A phenylalanine, one of two lying close together on the same strand, stands out in this site on a DUF2283 domain-containing protein. Here is how an 88-residue minibinder fared against it as swaps were tried, each on the best design so far, the incumbent. All structures and binding changes were predicted by computer, and none was measured at the bench.

Target sequence: MEKKSFKVSYDSDEDIISLHSEGAKSKFSFDLELPKGDVVIDYGFDGSVVGLEFFNASNYFPFLKKVKNSTKLNGRFSVQYGRNWAQISFTISAPGIPNQVNNSIISPYNKRMILSH

Starting binder: EDSIPYTLKFRIRIYDDDDDDDDDDDRRRRRKYEFFATYSYGKDGDKSKVTVYAKKKDEKSDKLKKYVQEFLKDYFEIQIKKEIKELQ

Predicted structure:
């Protein structure tokens, strides 16, 4: 069970932040058009959520407006899998800046579809 | 003008590792196939309708379109339930 090794990458020019399970390869993605900005959910070959990408990231994590490219960011997500949906809870933080309180999104999820493609 | 007040829109991108990366797109794991989906609640006893449009026209795209349509059917029912609950 490895849910603590995440790679966080923030592109301050594009305002895009990504969280990805280290070593996991994406097989299938959903791009959800949400009011705060697009969120891309990446699914791996075992059917699990392996990545998140937030467009307009500072809408989701306002502290990012104070972050430069040199700041080391930390992040994590966890997933509650339902039969036809997944609830993804996520947090992003930086050393010396208070943790961002968790947020969650609901994405389409079907393990059979992901595993069979 | 008001038979169906509830519409949700989604854009779904699906990619796979079958090296179909002939494009110069450098984010291949994010944009292999693109679909736009809308949900409209039926009128006059009609059930909800999920409409999916695929940008690419090939056999794999048609198969993926059917999968997307089937999966979104349940997702839309769940999402609407959640939004009604949040209004209460």
């Amino acid at each position: 069970m490895e849910k603590k090794s995440f790679k966080v990458s923030y592109d301050s020019d594009e305002d895009i932040i990504s969280l990805h399970s280290e070593g996991a390869k994406s097989k299938f993605s959903f791009d959800l058009e949400l009011p705060k900005g697009d969120v891309v959910i990446d699914y791996g070959f075992d059917g699990s959520v392996v990545g998140l990408e937030f467009f307009n990231a500072s809408n989701y994590f306002p502290f990012l407006k104070k972050v430069k490219n040199s700041t080391k960011l930390n992040g994590r997500f966890s997933v509650q899998y339902g039969r036809n949906w997944a609830q993804i809870s996520f947090t992003i933080s930086a050393p010396g800046i208070p943790n961002q309180v968790n947020n969650s999104i609901i994405s389409p999820y079907n393990k059979r579809m992901i595993l069979s493609h | 003008e008001d038979s169906i007040p509830y519409t949700l829109k989604f854009r779904i991108r699906i990619y796979d590792d079958d090296d179909d990366d002939d494009d110069d797109d450098d984010r291949r794991r994010r944009r292999k196939y693109e679909f736009f989906a809308t949900y409209s609640y039926g009128k006059d006893g009609d059930k909800s309708k999920v409409t999916v449009y695929a940008k690419k026209k090939d056999e794999k795209s048609d198969k993926l379109k059917k999968y997307v349509q089937e999966f979104l059917k349940d997702y839309f029912e769940i999402q609407i339930k959640k939004e009604i609950k949040e209004l209460q």

## Variant 1: K82F

K82F put an aromatic ring in place of a lysine on the binder's helix. The starting design had no reliable pose, so the lysine had no known partners. Taken alone, this variant may well bind less tightly than the incumbent, going by the prediction. It also failed to settle on the target, leaving no contacts to explain the drop.

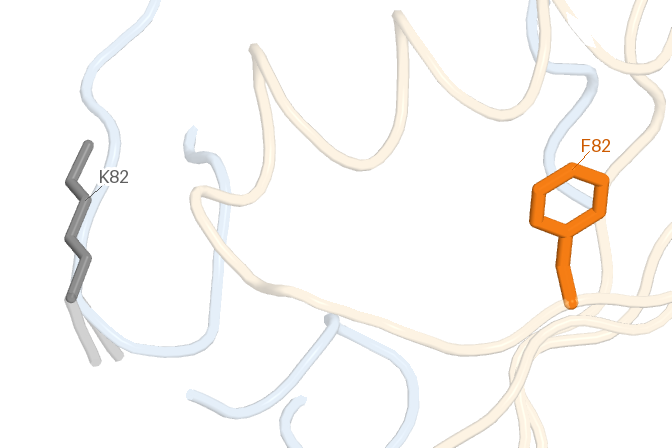
K82F, with no target residue near enough to draw; close-ups show old side chains in gray, new ones in orange and target residues in blue. Only one of the repeated predictions is pictured each time, with dashes for its possible hydrogen bonds; a bond that most other predictions lack is treated as absent in the text.

## Variant 2: F71Y+Y75V

These swaps added a hydroxyl to one helix aromatic and shrank another to valine, neither having established contacts. For this binder, the pair was predicted to hinder binding. The pose stayed uncertain.

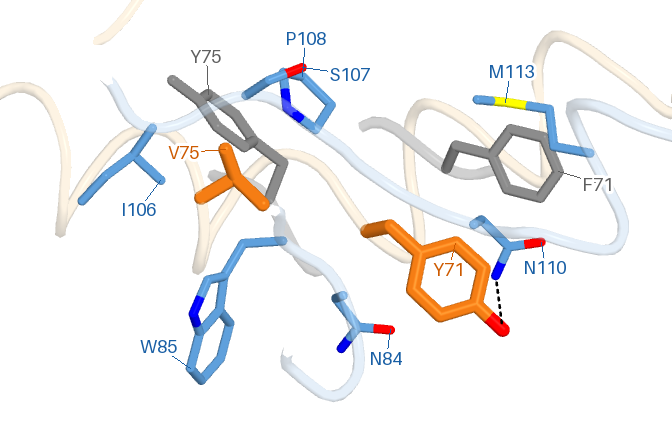
F71Y+Y75V with target N84, I106, P108 and N110.

## Variant 3: F71Y

Next, the starting design's unplaced F71 became tyrosine with no other change. Under F71Y, predicted affinity went up sharply, and this became the incumbent. In the now well-defined pose, Y71 made a backbone hydrogen bond with target N84, lay against N110 and R112, and hydrogen-bonded to R112. The hydroxyl probably suited these polar neighbours. In hindsight, Y75V appears to have cancelled that benefit in variant 2.

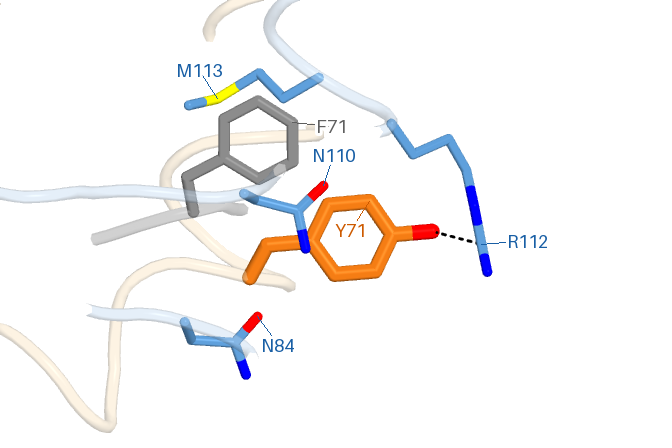
F71Y with target N84, N110, R112 and M113.

## Variant 4: D74E

D74E lengthened a helix aspartate that hydrogen-bonded to target N84. The computed binding outlook was negative. E74 touched and hydrogen-bonded to both target N84 and W85, but binder Y71 lost its bond to N84 and binder L72 left target M113. The longer acid may have displaced more useful interactions.

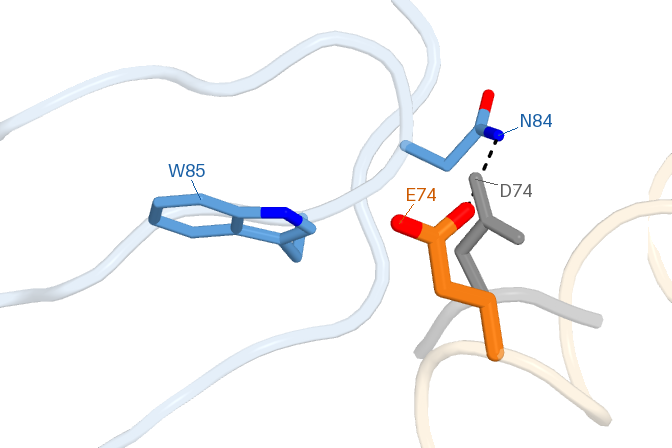
D74E with target N84 and W85.

## Variant 5: I12M+R13I

On the binder's strand, I12 rested on target F28 and F30, while R13 paired backbones with S29 and formed a salt bridge to D31. As modelled, I12M+R13I may well bind less tightly than the incumbent. M12 additionally reached target M113, and I13 kept the backbone pairing but gave up the salt bridge. Binder Y71 again lost its bond to target N84. Neither swap can be blamed individually.

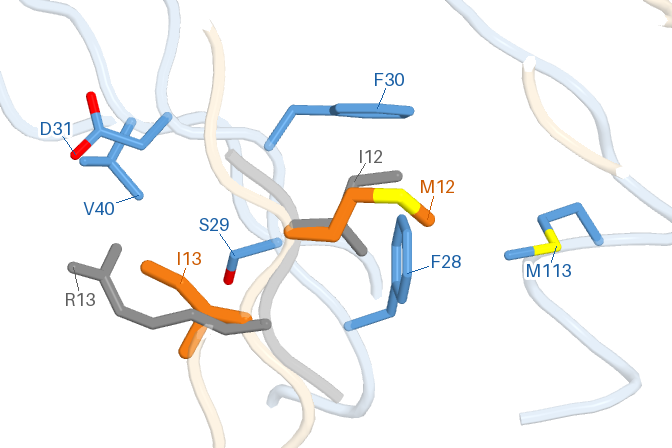
I12M+R13I with target F28, S29, F30, D31 and M113.

## Variant 6: L72V

L72V shortened a helix leucine nestled among target F30, P108, Y109 and M113. For this binder, the swap was expected to hinder binding severely. No dependable pose remained. Valine probably could not reach across this hydrophobic patch, and its branched shape also suits helices less well.

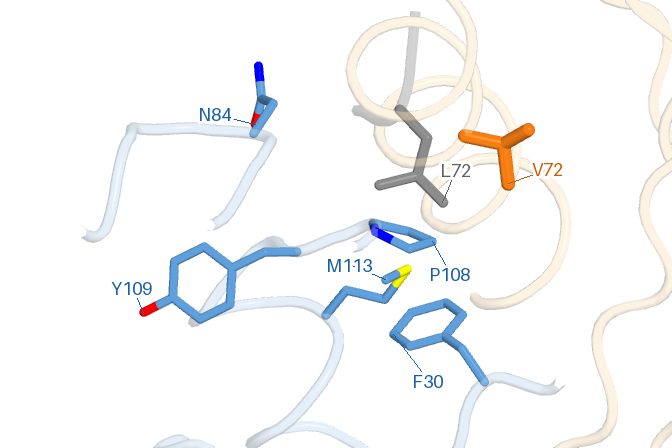
L72V laid onto the earlier pose, with target F30, P108, Y109 and M113.

## Variant 7: Y67V+I78Y

In the helix, Y67 leaned on target R112, M113 and H117, and I78 on W85 and I106. Under Y67V+I78Y, modelled affinity went down steeply. The placement became uncertain. Removing one ring may have left a gap, or adding the other may have caused crowding.

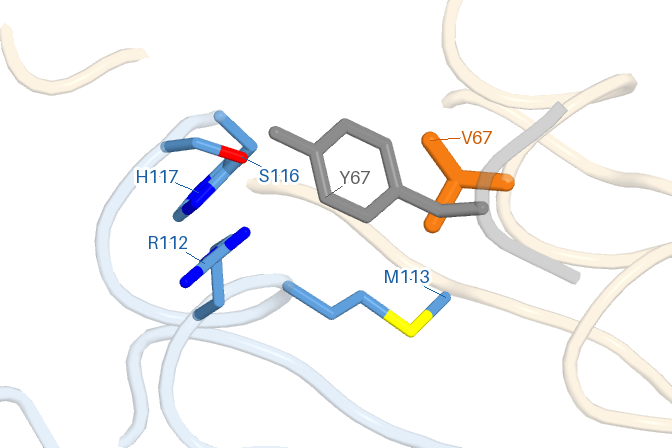
Y67V with target R112, M113, S116 and H117.

## Variant 8: F10I

F10I replaced a strand phenylalanine that sat against target F30 and L32. The predicted outlook for binding was strongly negative. The binder no longer docked convincingly, suggesting that a compact hydrophobic side chain could not stand in for the broad ring.

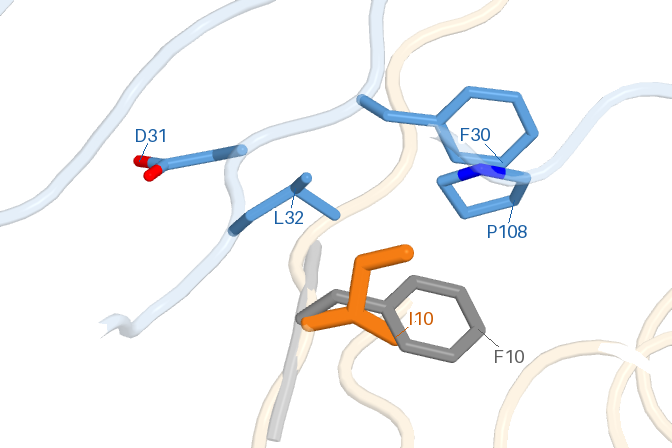
F10I with target F30, L32 and P108.

## Variant 9: F10I+I14L

The same swap was paired with I14L, at a strand isoleucine touching target F28 and H117. The prediction was that this variant may well bind less tightly than the incumbent. I10 had no consistent partner, and L14 kept only target F28. The drop was smaller than for F10I alone, which the contacts do not explain.

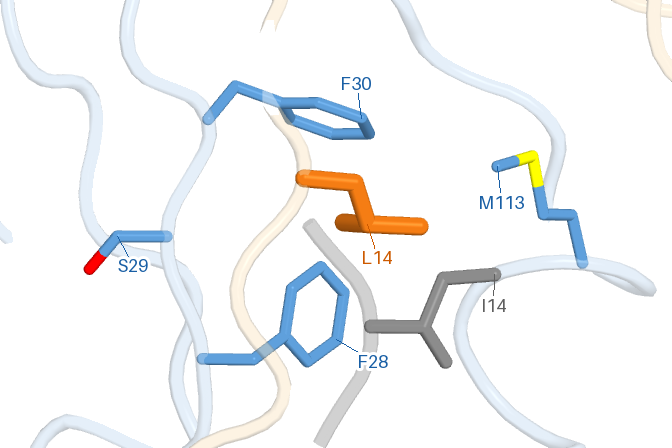
I14L with target F28, S29, F30 and M113.

## Variant 10: D17L

D17L turned a loop aspartate lying against target F45 into leucine. For this binder, it was computed to hinder binding heavily. The pose could no longer be trusted. Leucine looks a natural partner for phenylalanine, so perhaps the aspartate mattered for the loop's shape.

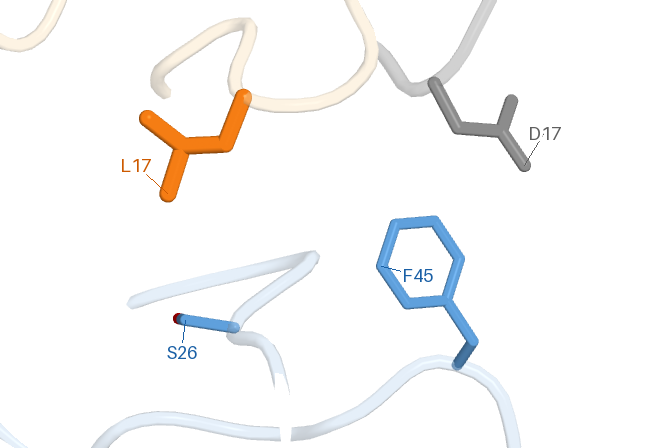
D17L laid onto the earlier pose, with target S26 and F45.

## Variant 11: K9E+K85E

Two lysines became glutamates: strand K9, which touched target E33 and paired backbones with it, and helix K85, which had no lasting contact. Under the pair, expected affinity fell a long way. No clear pose emerged. Repulsion between binder E9 and target E33 is plausible, though K85E may have contributed.

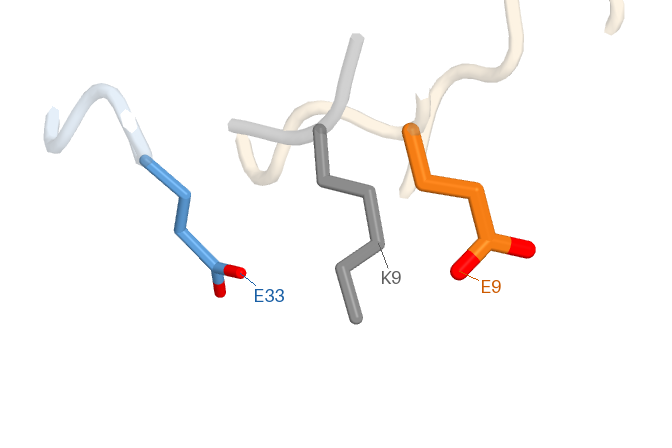
K9E laid onto the earlier pose, with target E33.

## Variant 12: K9Q+F10L

K9Q removed the positive charge beside target E33, and F10L removed the ring beside target F30 and L32. The modelled binding outlook was very poor. With the pose unresolved, lost charge attraction and lost packing were both candidates.

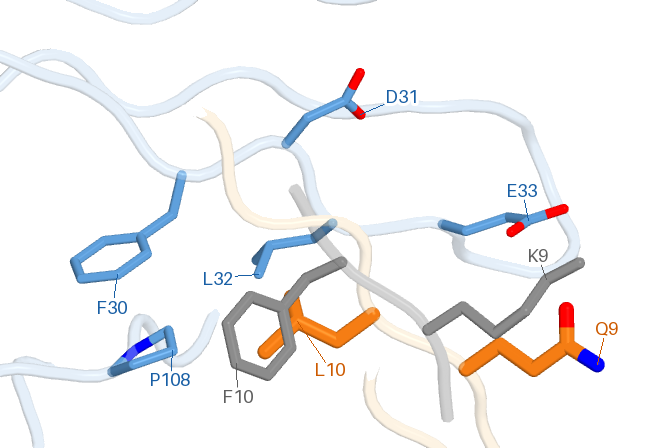
K9Q+F10L with target F30, L32, E33 and P108.

## Variant 13: K63N+K82A

Both helix lysines only grazed the target, K63 at S116 and H117, and K82 at S104 and I105. By the prediction, K63N+K82A may well bind far less tightly than the incumbent. The binder lost its defined placement, which such light contacts hardly account for.

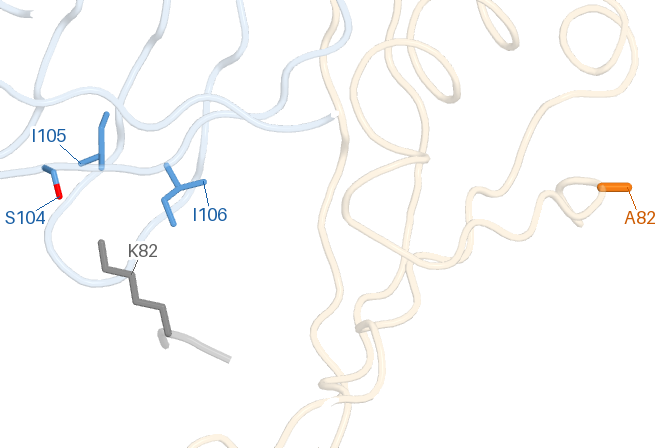
K82A laid onto the earlier pose, with target S104, I105 and I106.

## Variant 14: F10L

Here F10L alone altered the contact with target F30 and L32. For this binder, it was predicted to hinder binding. L10 kept both partners and added P108, but binder Y15 lost its backbone pairing with target K27. Leucine may have seated the strand differently. The steeper fall in variant 12 suggests that K9Q carried its own cost.

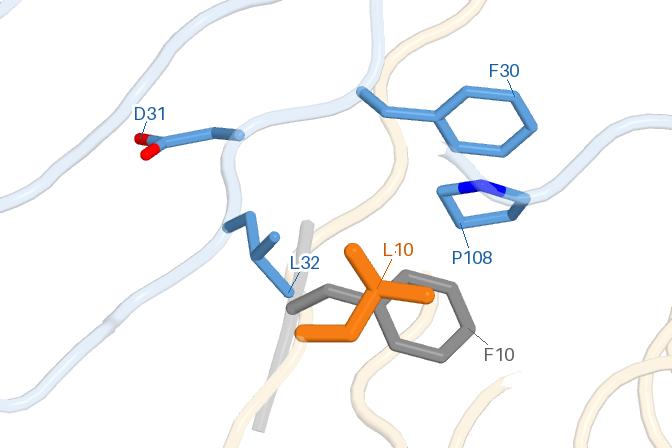
F10L with target F30, L32 and P108.

## Variant 15: Y71L

Y71L took away the helix tyrosine that engaged target N84, N110 and R112. Under this swap, computed affinity dropped sharply. As with the original phenylalanine, there was no reliable pose. Neither has a hydroxyl, which points to that group's importance.

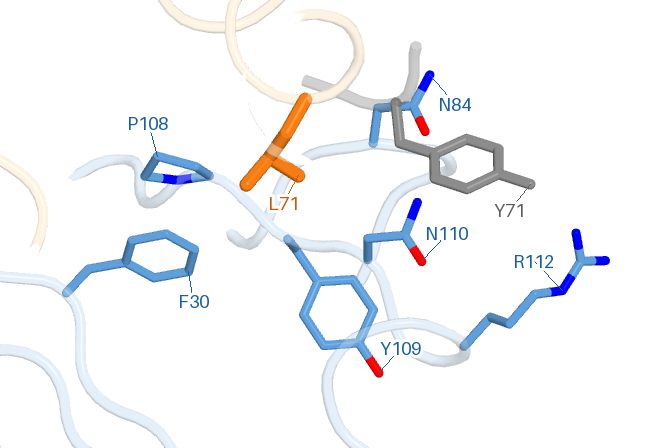
Y71L with target N84, N110 and R112.

## Variant 16: L64H+I78R

Polar residues replaced two helix hydrophobes: L64, against target F28, M113 and H117, and I78, against W85 and I106. The predicted binding outlook was decidedly negative. The complex became ill-defined. Burying polar groups against these largely greasy surfaces could be costly at either position.

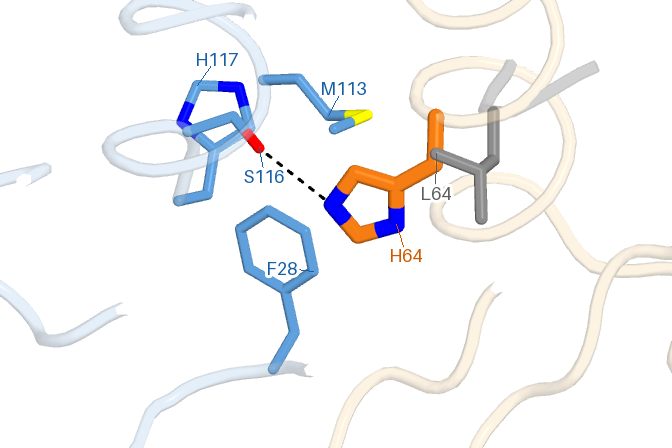
L64H with target F28, M113 and H117.

## Variant 17: F10M

F10M offered target F30 and L32 a flexible chain instead of a ring. Taken alone, it may well bind much less tightly than the incumbent, as modelled. M10 touched L32 and P108 but missed F30. The pose shifted, and binder I12, I14 and Y15 each lost a contact. As with isoleucine and leucine, the missing ring probably left the strand less well supported.

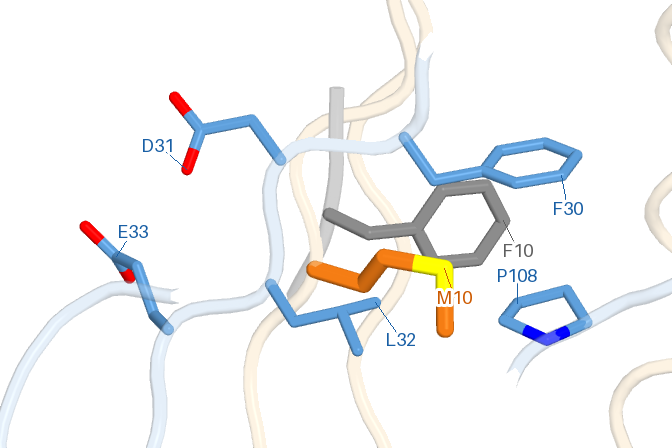
F10M with target F30, L32 and P108.

## Variant 18: R13T+D62L

Strand R13 paired with target S29 and formed a salt bridge to D31, while helix D62 had no regular partner. For this binder, R13T+D62L was predicted to help binding greatly, and it became the incumbent. T13 kept the backbone pairing without the salt bridge, and L62 made no steady contact. Binder L8, R28 and K60 gained contacts with target L34, S26 and H117, respectively, while a few others lapsed, including binder F10 with target F30. Threonine favors strands and leucine favors helices, so the fold may have been steadied, but neither swap was tested alone.

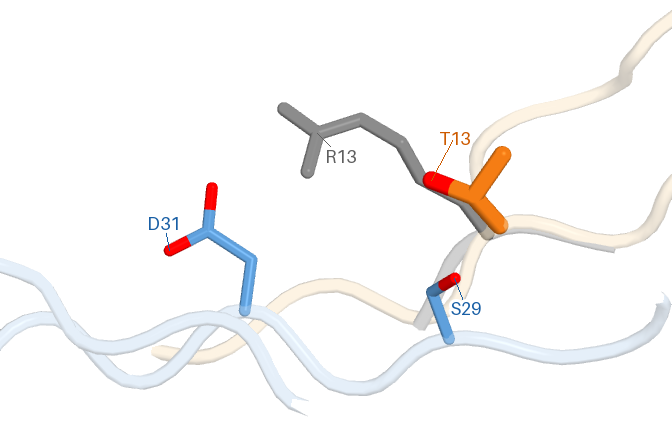
R13T with target S29 and D31.

## What the target wants

The best design overall was variant 18, carrying F71Y+R13T+D62L, with far better predicted binding than the start.

Final binder: EDSIPYTLKFRITIYDDDDDDDDDDDRRRRRKYEFFATYSYGKDGDKSKVTVYAKKKDEKSLKLKKYVQEYLKDYFEIQIKKEIKELQ

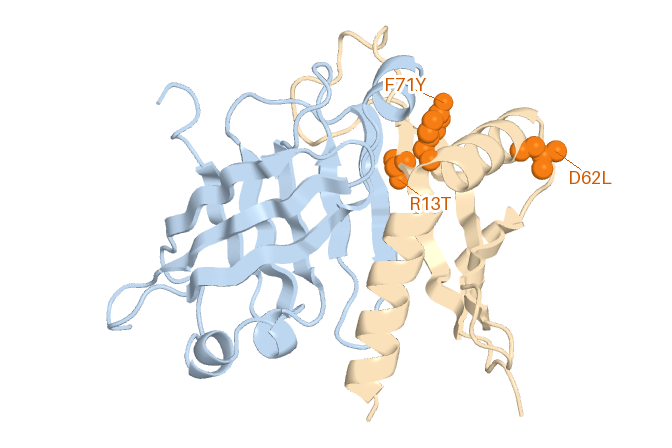
The final complex, with the target in pale blue, the binder in pale orange and side chains changed from the start as orange spheres.

The predictions favor a binder strand that pairs its backbone, through K9, R11, T13 and Y15, with target E33, D31, S29 and K27. Positive side chains at 9 and 11 suit the target's acids, whereas position 13 can do without one. Between them, phenylalanine at 10 and isoleucines at 12 and 14 cover target L32, F30 and F28.

On the binder's helix, they favor tyrosine at 71, beside target N84 and N110, and leucine at 72, against F30 and Y109. Less directly, they support hydrophobic residues at 64 and 78 and tyrosines at 67 and 75.

They argue against non-aromatic replacements for binder F10, removing the Y71 hydroxyl, shortening L72, lengthening D74 or putting leucine at 17. Extra contacts at a swapped residue were no guarantee of better predicted binding when interactions elsewhere gave way.